Q: The target is 5-carboxymethyl-2-hydroxymuconate Delta-isomerase from Acinetobacter: MPHLIANYSENIKDLKVKELLLNMNKALFSTGLFATSEEIKSRGQCNYDVVIGLDSKEEAYLHIILYILSGRNDEEKDYLSRTLLKTVEQEITTTKREEISIQICIEVTEIDRKSYNKKII

The starting binder is a nanobody: QVQLQESGGGLVQAGGSLRLSCAASGNTDNILAMGWYRQAPGKERELVASILRNGVTFYADSVKGRFTISRDNAKNTVYLQMNSLKPEDTAVYYCAARDLGTRGGSLYDPRGYDYWGQGTQVTVSS

Co-folded model of the target and the binder:
Amino acid sequence: MPHLIANYSENIKDLKVKELLLNMNKALFSTGLFATSEEIKSRGQCNYDVVIGLDSKEEAYLHIILYILSGRNDEEKDYLSRTLLKTVEQEITTTKREEISIQICIEVTEIDRKSYNKKII
Amino acid sequence: QVQLQESGGGLVQAGGSLRLSCAASGNTDNILAMGWYRQAPGKERELVASILRNGVTFYADSVKGRFTISRDNAKNTVYLQMNSLKPEDTAVYYCAARDLGTRGGSLYDPRGYDYWGQGTQVTVSS
Repeated sequence: MPHLIANYSENIKDLKVKELLLNMNKALFSTGLFATSEEIKSRGQCNYDVVIGLDSKEEAYLHIILYILSGRNDEEKDYLSRTLLKTVEQEITTTKREEISIQICIEVTEIDRKSYNKKII
Repeated sequence: QVQLQESGGGLVQAGGSLRLSCAASGNTDNILAMGWYRQAPGKERELVASILRNGVTFYADSVKGRFTISRDNAKNTVYLQMNSLKPEDTAVYYCAARDLGTRGGSLYDPRGYDYWGQGTQVTVSS
């Protein structure tokens, strides 16, 4: 089931979005909380109309929302969130972003199991 | 294809300590999580503690601060140190393991574990 959406501001230059998404999927799978890697789906969305604080020009924003089915407790959701944060931090630190501060924000949100449907055709 | 063998159960006075061991054998390369569940008479099987391959641990609220799960990777063995034991800790304790490619989900849900030991009795007298 899990869906991951990475919303990033356009001023994060040279962000290797597909590599970041793949590394996040790998990290999520390694937690053992998902049955197969094929169920983990992620996408990136580039945002151009972004304001941070009172219009700071030296900041960027990366907001990641992980949607999971209900049934995990708060400790498990915290573990998923921290796992994603560590993965993103390692990826961004490796690419050397000068002169810009990046706010990396991770949240984990539940989807109601009773109203979620999936089919493969 | 994985076998789990528990040991270390027994009778102990309230306030005492026990250490359980669970040795895994067979094709253990794909085990992502190991843990301990317990079942008291008339109750459902509940998670006590779980440890992931990377060393991250999870505990039931009722045992936090009293029980510690640990793992010896060289021996494929997981330990449960149980301190400050209470009569309500009386149960059969089962070792469980989660394999790659099974149904995922919560570590607190016994239905997500592929392999189970035979159980070891822990009895805490008042």

How does it sit?

A: Binder CDR2 covers a target helix bearing Glu75, Glu76 and Tyr79. CDR3 spans that helix and the target loop around Gly32 and Leu33, which CDR1 also touches. Numbering is sequential along each chain, not an antibody scheme. All structures and outcomes here are computed, not measured.

Q: Binder Leu100 packs against target Phe29, while binder Tyr108 touches target Asn73 and Glu76 and hydrogen-bonds to Glu75. Does L100M with Y108L retain, exceed or fall short of the starting binding?

A: It is predicted to fall far short. No reliable pose emerges, and the two edits cannot be separated here.

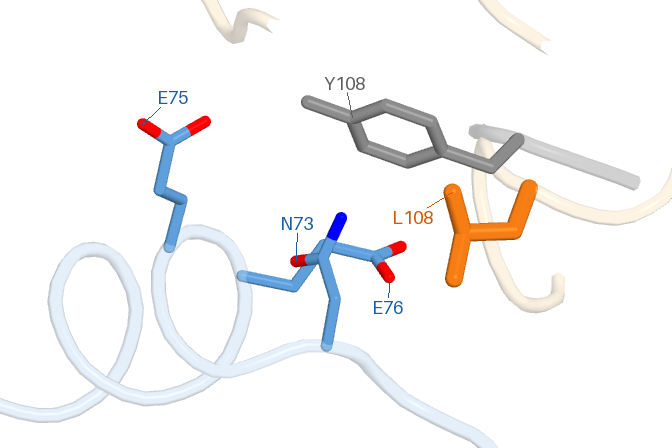
Y108L beside target Asn73, Glu75 and Glu76, with the old side chain gray, the new orange and target residues blue. These views use one predicted model apiece and draw its polar contacts as dashes; the description keeps to bonds found in a majority of the models.

Q: Binder Gly104 grazes target Leu33, Phe34 and Ala35. Suppose G104Y joins Y108H, which replaces the partner of target Glu75. What happens?

A: Binding would probably weaken greatly. The pose is uncertain; crowding at binder position 104 or shorter reach at 108 could contribute.

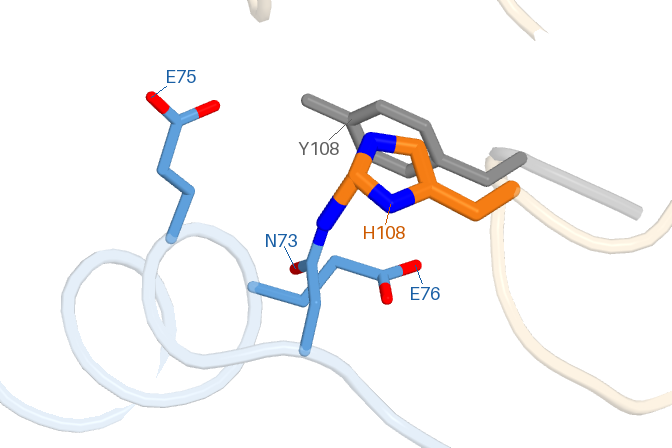
Y108H beside target Asn73, Glu75 and Glu76.

Q: Binder Leu52 and Phe58 rest against target Tyr79, the phenylalanine also against Glu75 and Glu76. Summarise the consequence of L52A with F58D.

A: Sharply reduced predicted binding, with no dependable pose. Both edits remove hydrophobic surface, and aspartate may repel the target's glutamates.

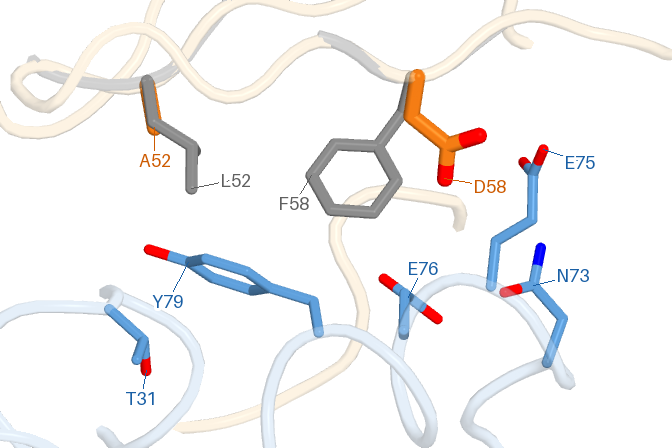
F58D and L52A, laid onto the earlier pose, with target Thr31, Asn73, Glu75, Glu76 and Tyr79.

Q: Binder Ser106 touches target Arg72 and hydrogen-bonds to Glu76. Is the S106D variant stronger?

A: No, it is predicted to be much weaker and cannot be placed confidently. Swapping a hydrogen-bond donor for a negative charge probably conflicts with target Glu76.

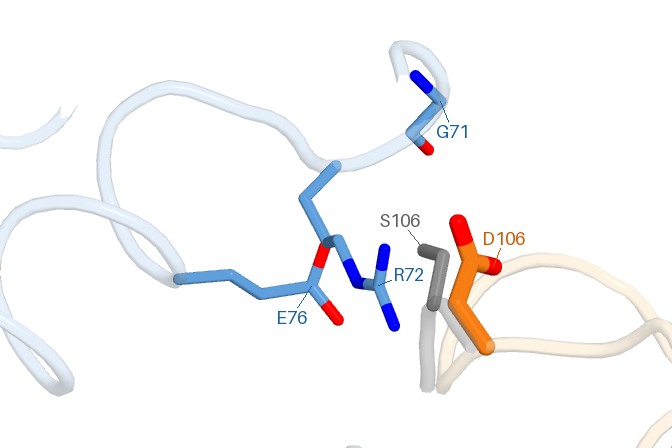
S106D, laid onto the earlier pose, with target Gly71, Arg72 and Glu76.

Q: Binder Asn54 hydrogen-bonds to target Tyr79; binder Asp99, in CDR3, has no consistent target contact. Is N54D with D99L better, worse or the same?

A: Better, as modelled, so this variant becomes the baseline. Binder Asp54 keeps the hydrogen bond, and Leu99 makes no lasting contact. Binder Leu32 gains packing with target Thr31, while binder Ser106 loses target Arg72. Aspartate may accept the tyrosine's hydrogen bond more strongly, but either edit could be responsible.

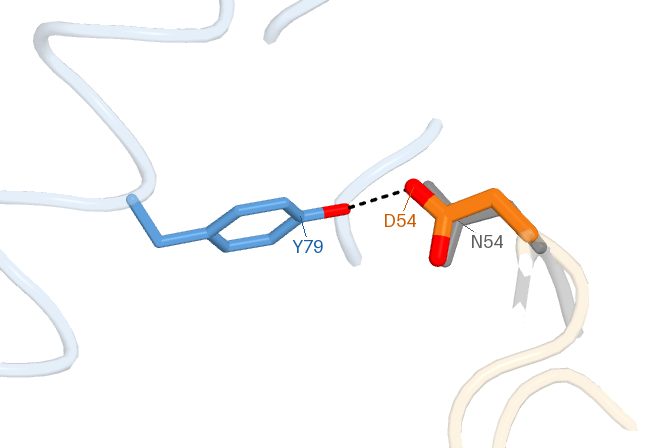
N54D beside target Tyr79.

Q: Binder Phe58 lies across target Glu75, Glu76 and Tyr79. Does F58L retain, exceed or fall short of the baseline's binding?

A: It falls far short in the prediction, with no settled pose. Leucine is still hydrophobic, so the ring's broad, flat face probably matters.

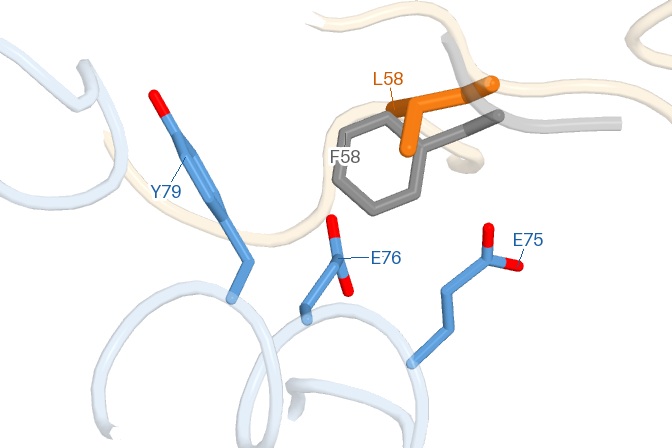
F58L beside target Glu75, Glu76 and Tyr79.

Q: Binder Leu32 touches target Thr31 and Gly32, and binder Val56 touches target Tyr79. Suppose L32F and V56I are introduced?

A: Binding would likely weaken a great deal. Both larger residues keep the same partners, so the contacts do not explain the drop.

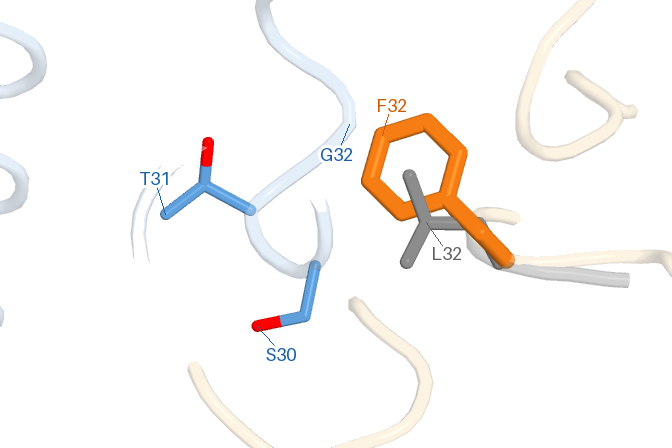
L32F beside target Ser30, Thr31 and Gly32.

Q: Summarise the effect of Y108L alone, replacing the tyrosine that meets target Asn73, Glu75 and Glu76.

A: Greatly reduced computed binding. Leucine keeps only target Asn73, and binder Leu107 loses target Leu33. The tyrosine's ring and hydroxyl seem to anchor this part of CDR3, consistent with both earlier variants that replace it.

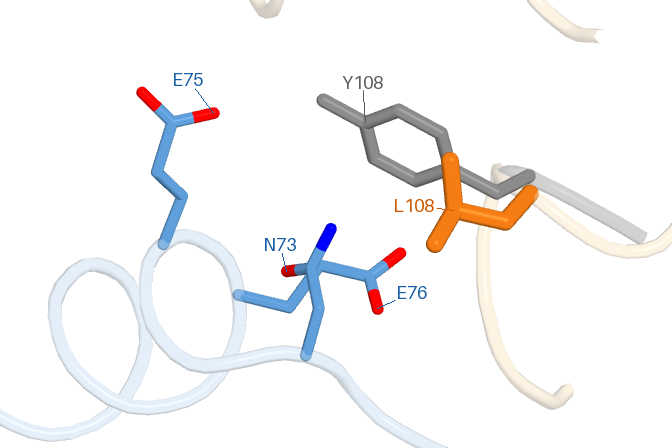
Y108L beside target Asn73, Glu75 and Glu76.

Q: Binder Leu107 packs against target Leu33, and its backbone hydrogen-bonds to Glu76. Is the L107Q variant stronger?

A: No, far weaker by prediction. The backbone bond survives, but the packing goes, and binder Leu32 loses target Thr31. A polar amide probably suits target Leu33 poorly.

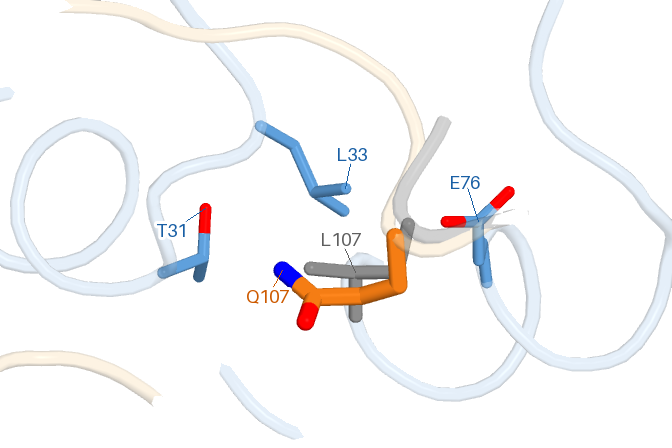
L107Q beside target Thr31, Leu33 and Glu76.

Q: L32Y replaces the leucine on target Thr31 and Gly32, and L107N the one on Leu33. Is the pair better, worse or the same?

A: Worse, as predicted. Binder Tyr32 packs against target Ser30, Thr31 and Gly32, hydrogen-bonding to the first two backbones and to Tyr79. Binder Leu100 gains target Ser30. Binder Asn107 adds a hydrogen bond to target Glu76 but loses Leu33, a hydrophobic contact that may outweigh these additions.

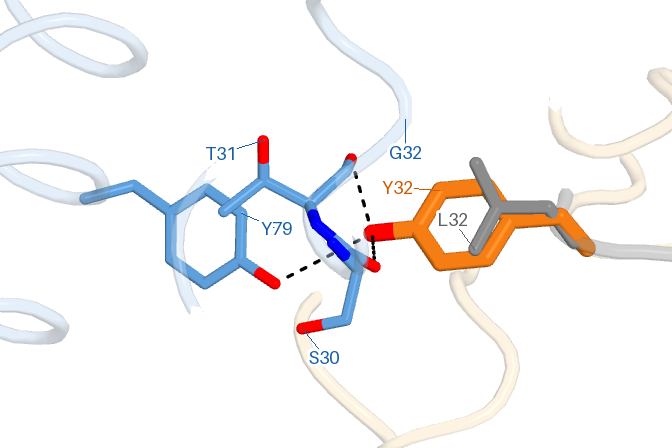
L32Y beside target Ser30, Thr31, Gly32 and Tyr79.

Q: Binder Gly101, in CDR3, only brushes target Phe29 and Ala35. Does G101Y retain, exceed or fall short of the baseline's binding?

A: It is expected to fall far short. The tyrosine reaches target Phe29, but binder Leu100 loses that contact. The ring may displace its neighbour, or the loop may need glycine's flexibility.

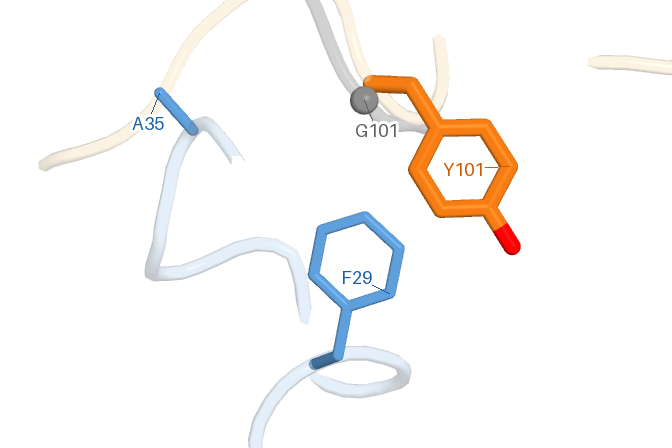
G101Y beside target Phe29 and Ala35.

Q: Suppose L107F replaces the leucine contacting target Leu33 and Glu76. What happens?

A: Binding would likely improve, and the edit joins the baseline. Binder Phe107 keeps the backbone bond and packs against target Gly32, Leu33 and Glu76. Unlike the polar replacements, the ring appears to preserve the hydrophobic contact and extend it.

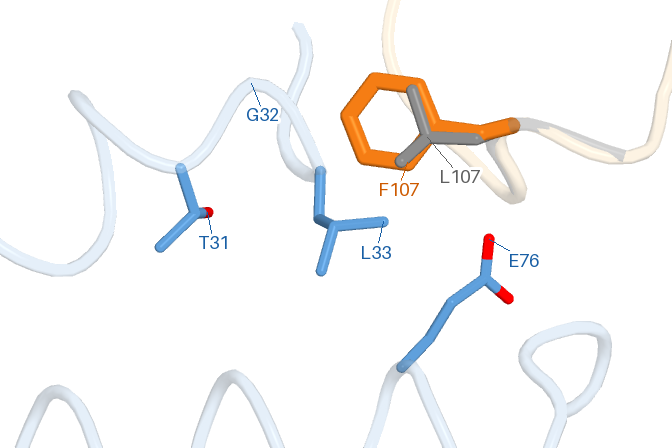
L107F beside target Thr31, Gly32, Leu33 and Glu76.

Q: Binder Arg98, in CDR3, hydrogen-bonds to the backbone of target Gly32, and binder Phe58 still covers the target helix. Summarise F58L with R98N.

A: Heavily reduced predicted binding, without a trustworthy pose. F58L is already damaging alone, so the cost of R98N is unclear.

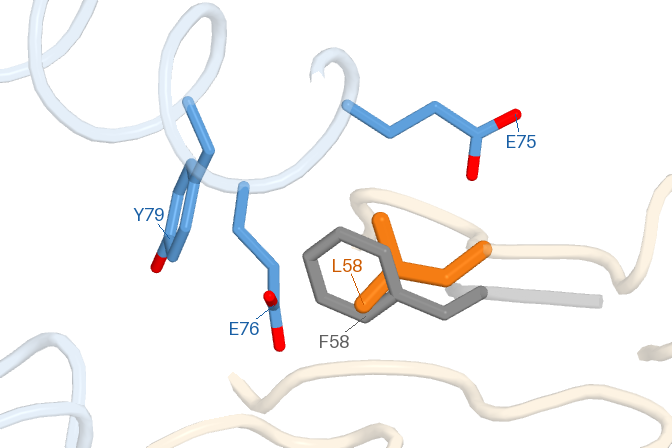
F58L beside target Glu75, Glu76 and Tyr79.

Q: Binder Phe58 and Ser106 both contact target Glu76, by packing and hydrogen bonding respectively. Is F58I with S106T stronger?

A: No, it is modelled as much weaker. Binder Thr106 keeps the bond and adds target Gly71, but binder Ile58 holds no steady contact. Losing the ring is the likelier cause, given the other variants there.

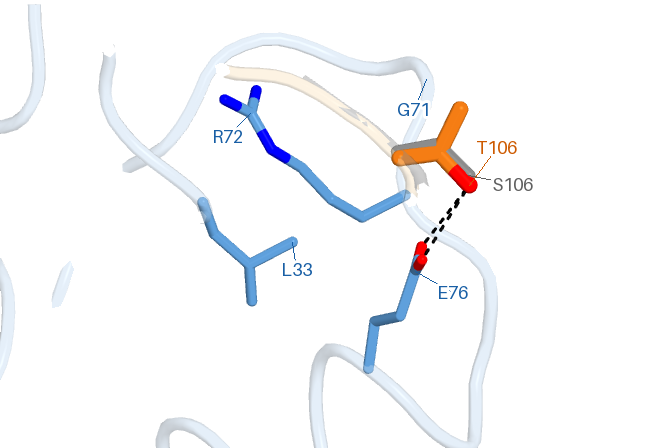
S106T beside target Leu33, Gly71, Arg72 and Glu76.

Q: In CDR1, binder Asp29 has no stable target contact, and binder Leu32 now touches just target Gly32. Is D29F with L32V better, worse or the same?

A: Better in the prediction, so both edits are kept. Binder Val32 still touches target Gly32, and binder Phe29 finds no steady partner. The contacts leave the gain unexplained, and neither edit can be credited alone.

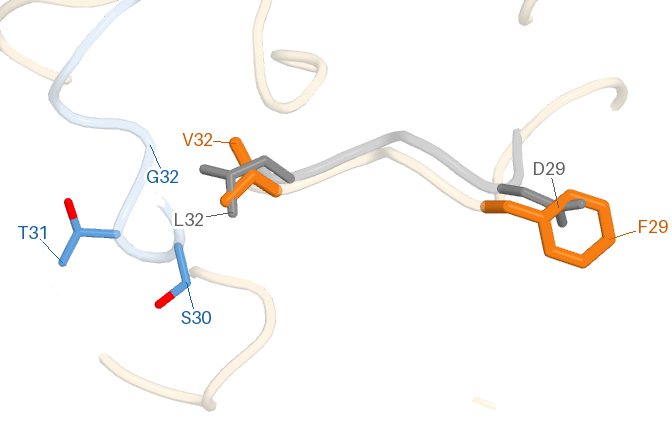
L32V and D29F, with target Ser30, Thr31 and Gly32.

Q: Which design is best overall?

A: The one carrying D29F, L32V, N54D, D99L and L107F. It has a confidently modelled interface and is predicted to bind far better than the start: QVQLQESGGGLVQAGGSLRLSCAASGNTFNIVAMGWYRQAPGKERELVASILRDGVTFYADSVKGRFTISRDNAKNTVYLQMNSLKPEDTAVYYCAARLLGTRGGSFYDPRGYDYWGQGTQVTVSS

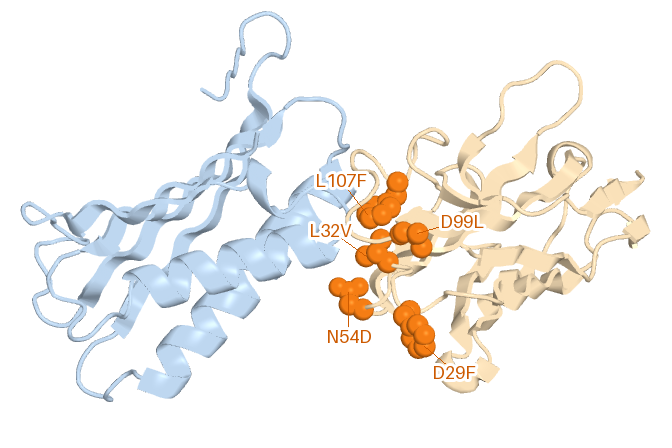
The final complex, target pale blue and binder pale orange, with changed side chains as orange spheres.

Q: What does this target want from a binder?

A: The predictions favor aromatic rings at three binder positions: Phe58 across target Glu75, Glu76 and Tyr79; Phe107 against target Leu33; and Tyr108 hydrogen-bonding to target Glu75.

Around these, the favored design surrounds target Tyr79 with binder Leu52, Val56 and the acceptor Asp54. It keeps a small hydroxyl at binder position 106 for target Glu76, a salt bridge from binder Lys64 to target Glu75, and binder Leu100 on target Phe29 and Ser30. Binder Arg98 and Gly105 hydrogen-bond to the target loop's backbone.

The predictions disfavor removing the rings at binder positions 58 and 108, an acid at 106, polar amides at 107 and tyrosine at 101. Aromatics at binder position 32 also fare poorly, though they appear only alongside other edits. Extra contacts do not reliably help when an existing hydrophobic one is lost.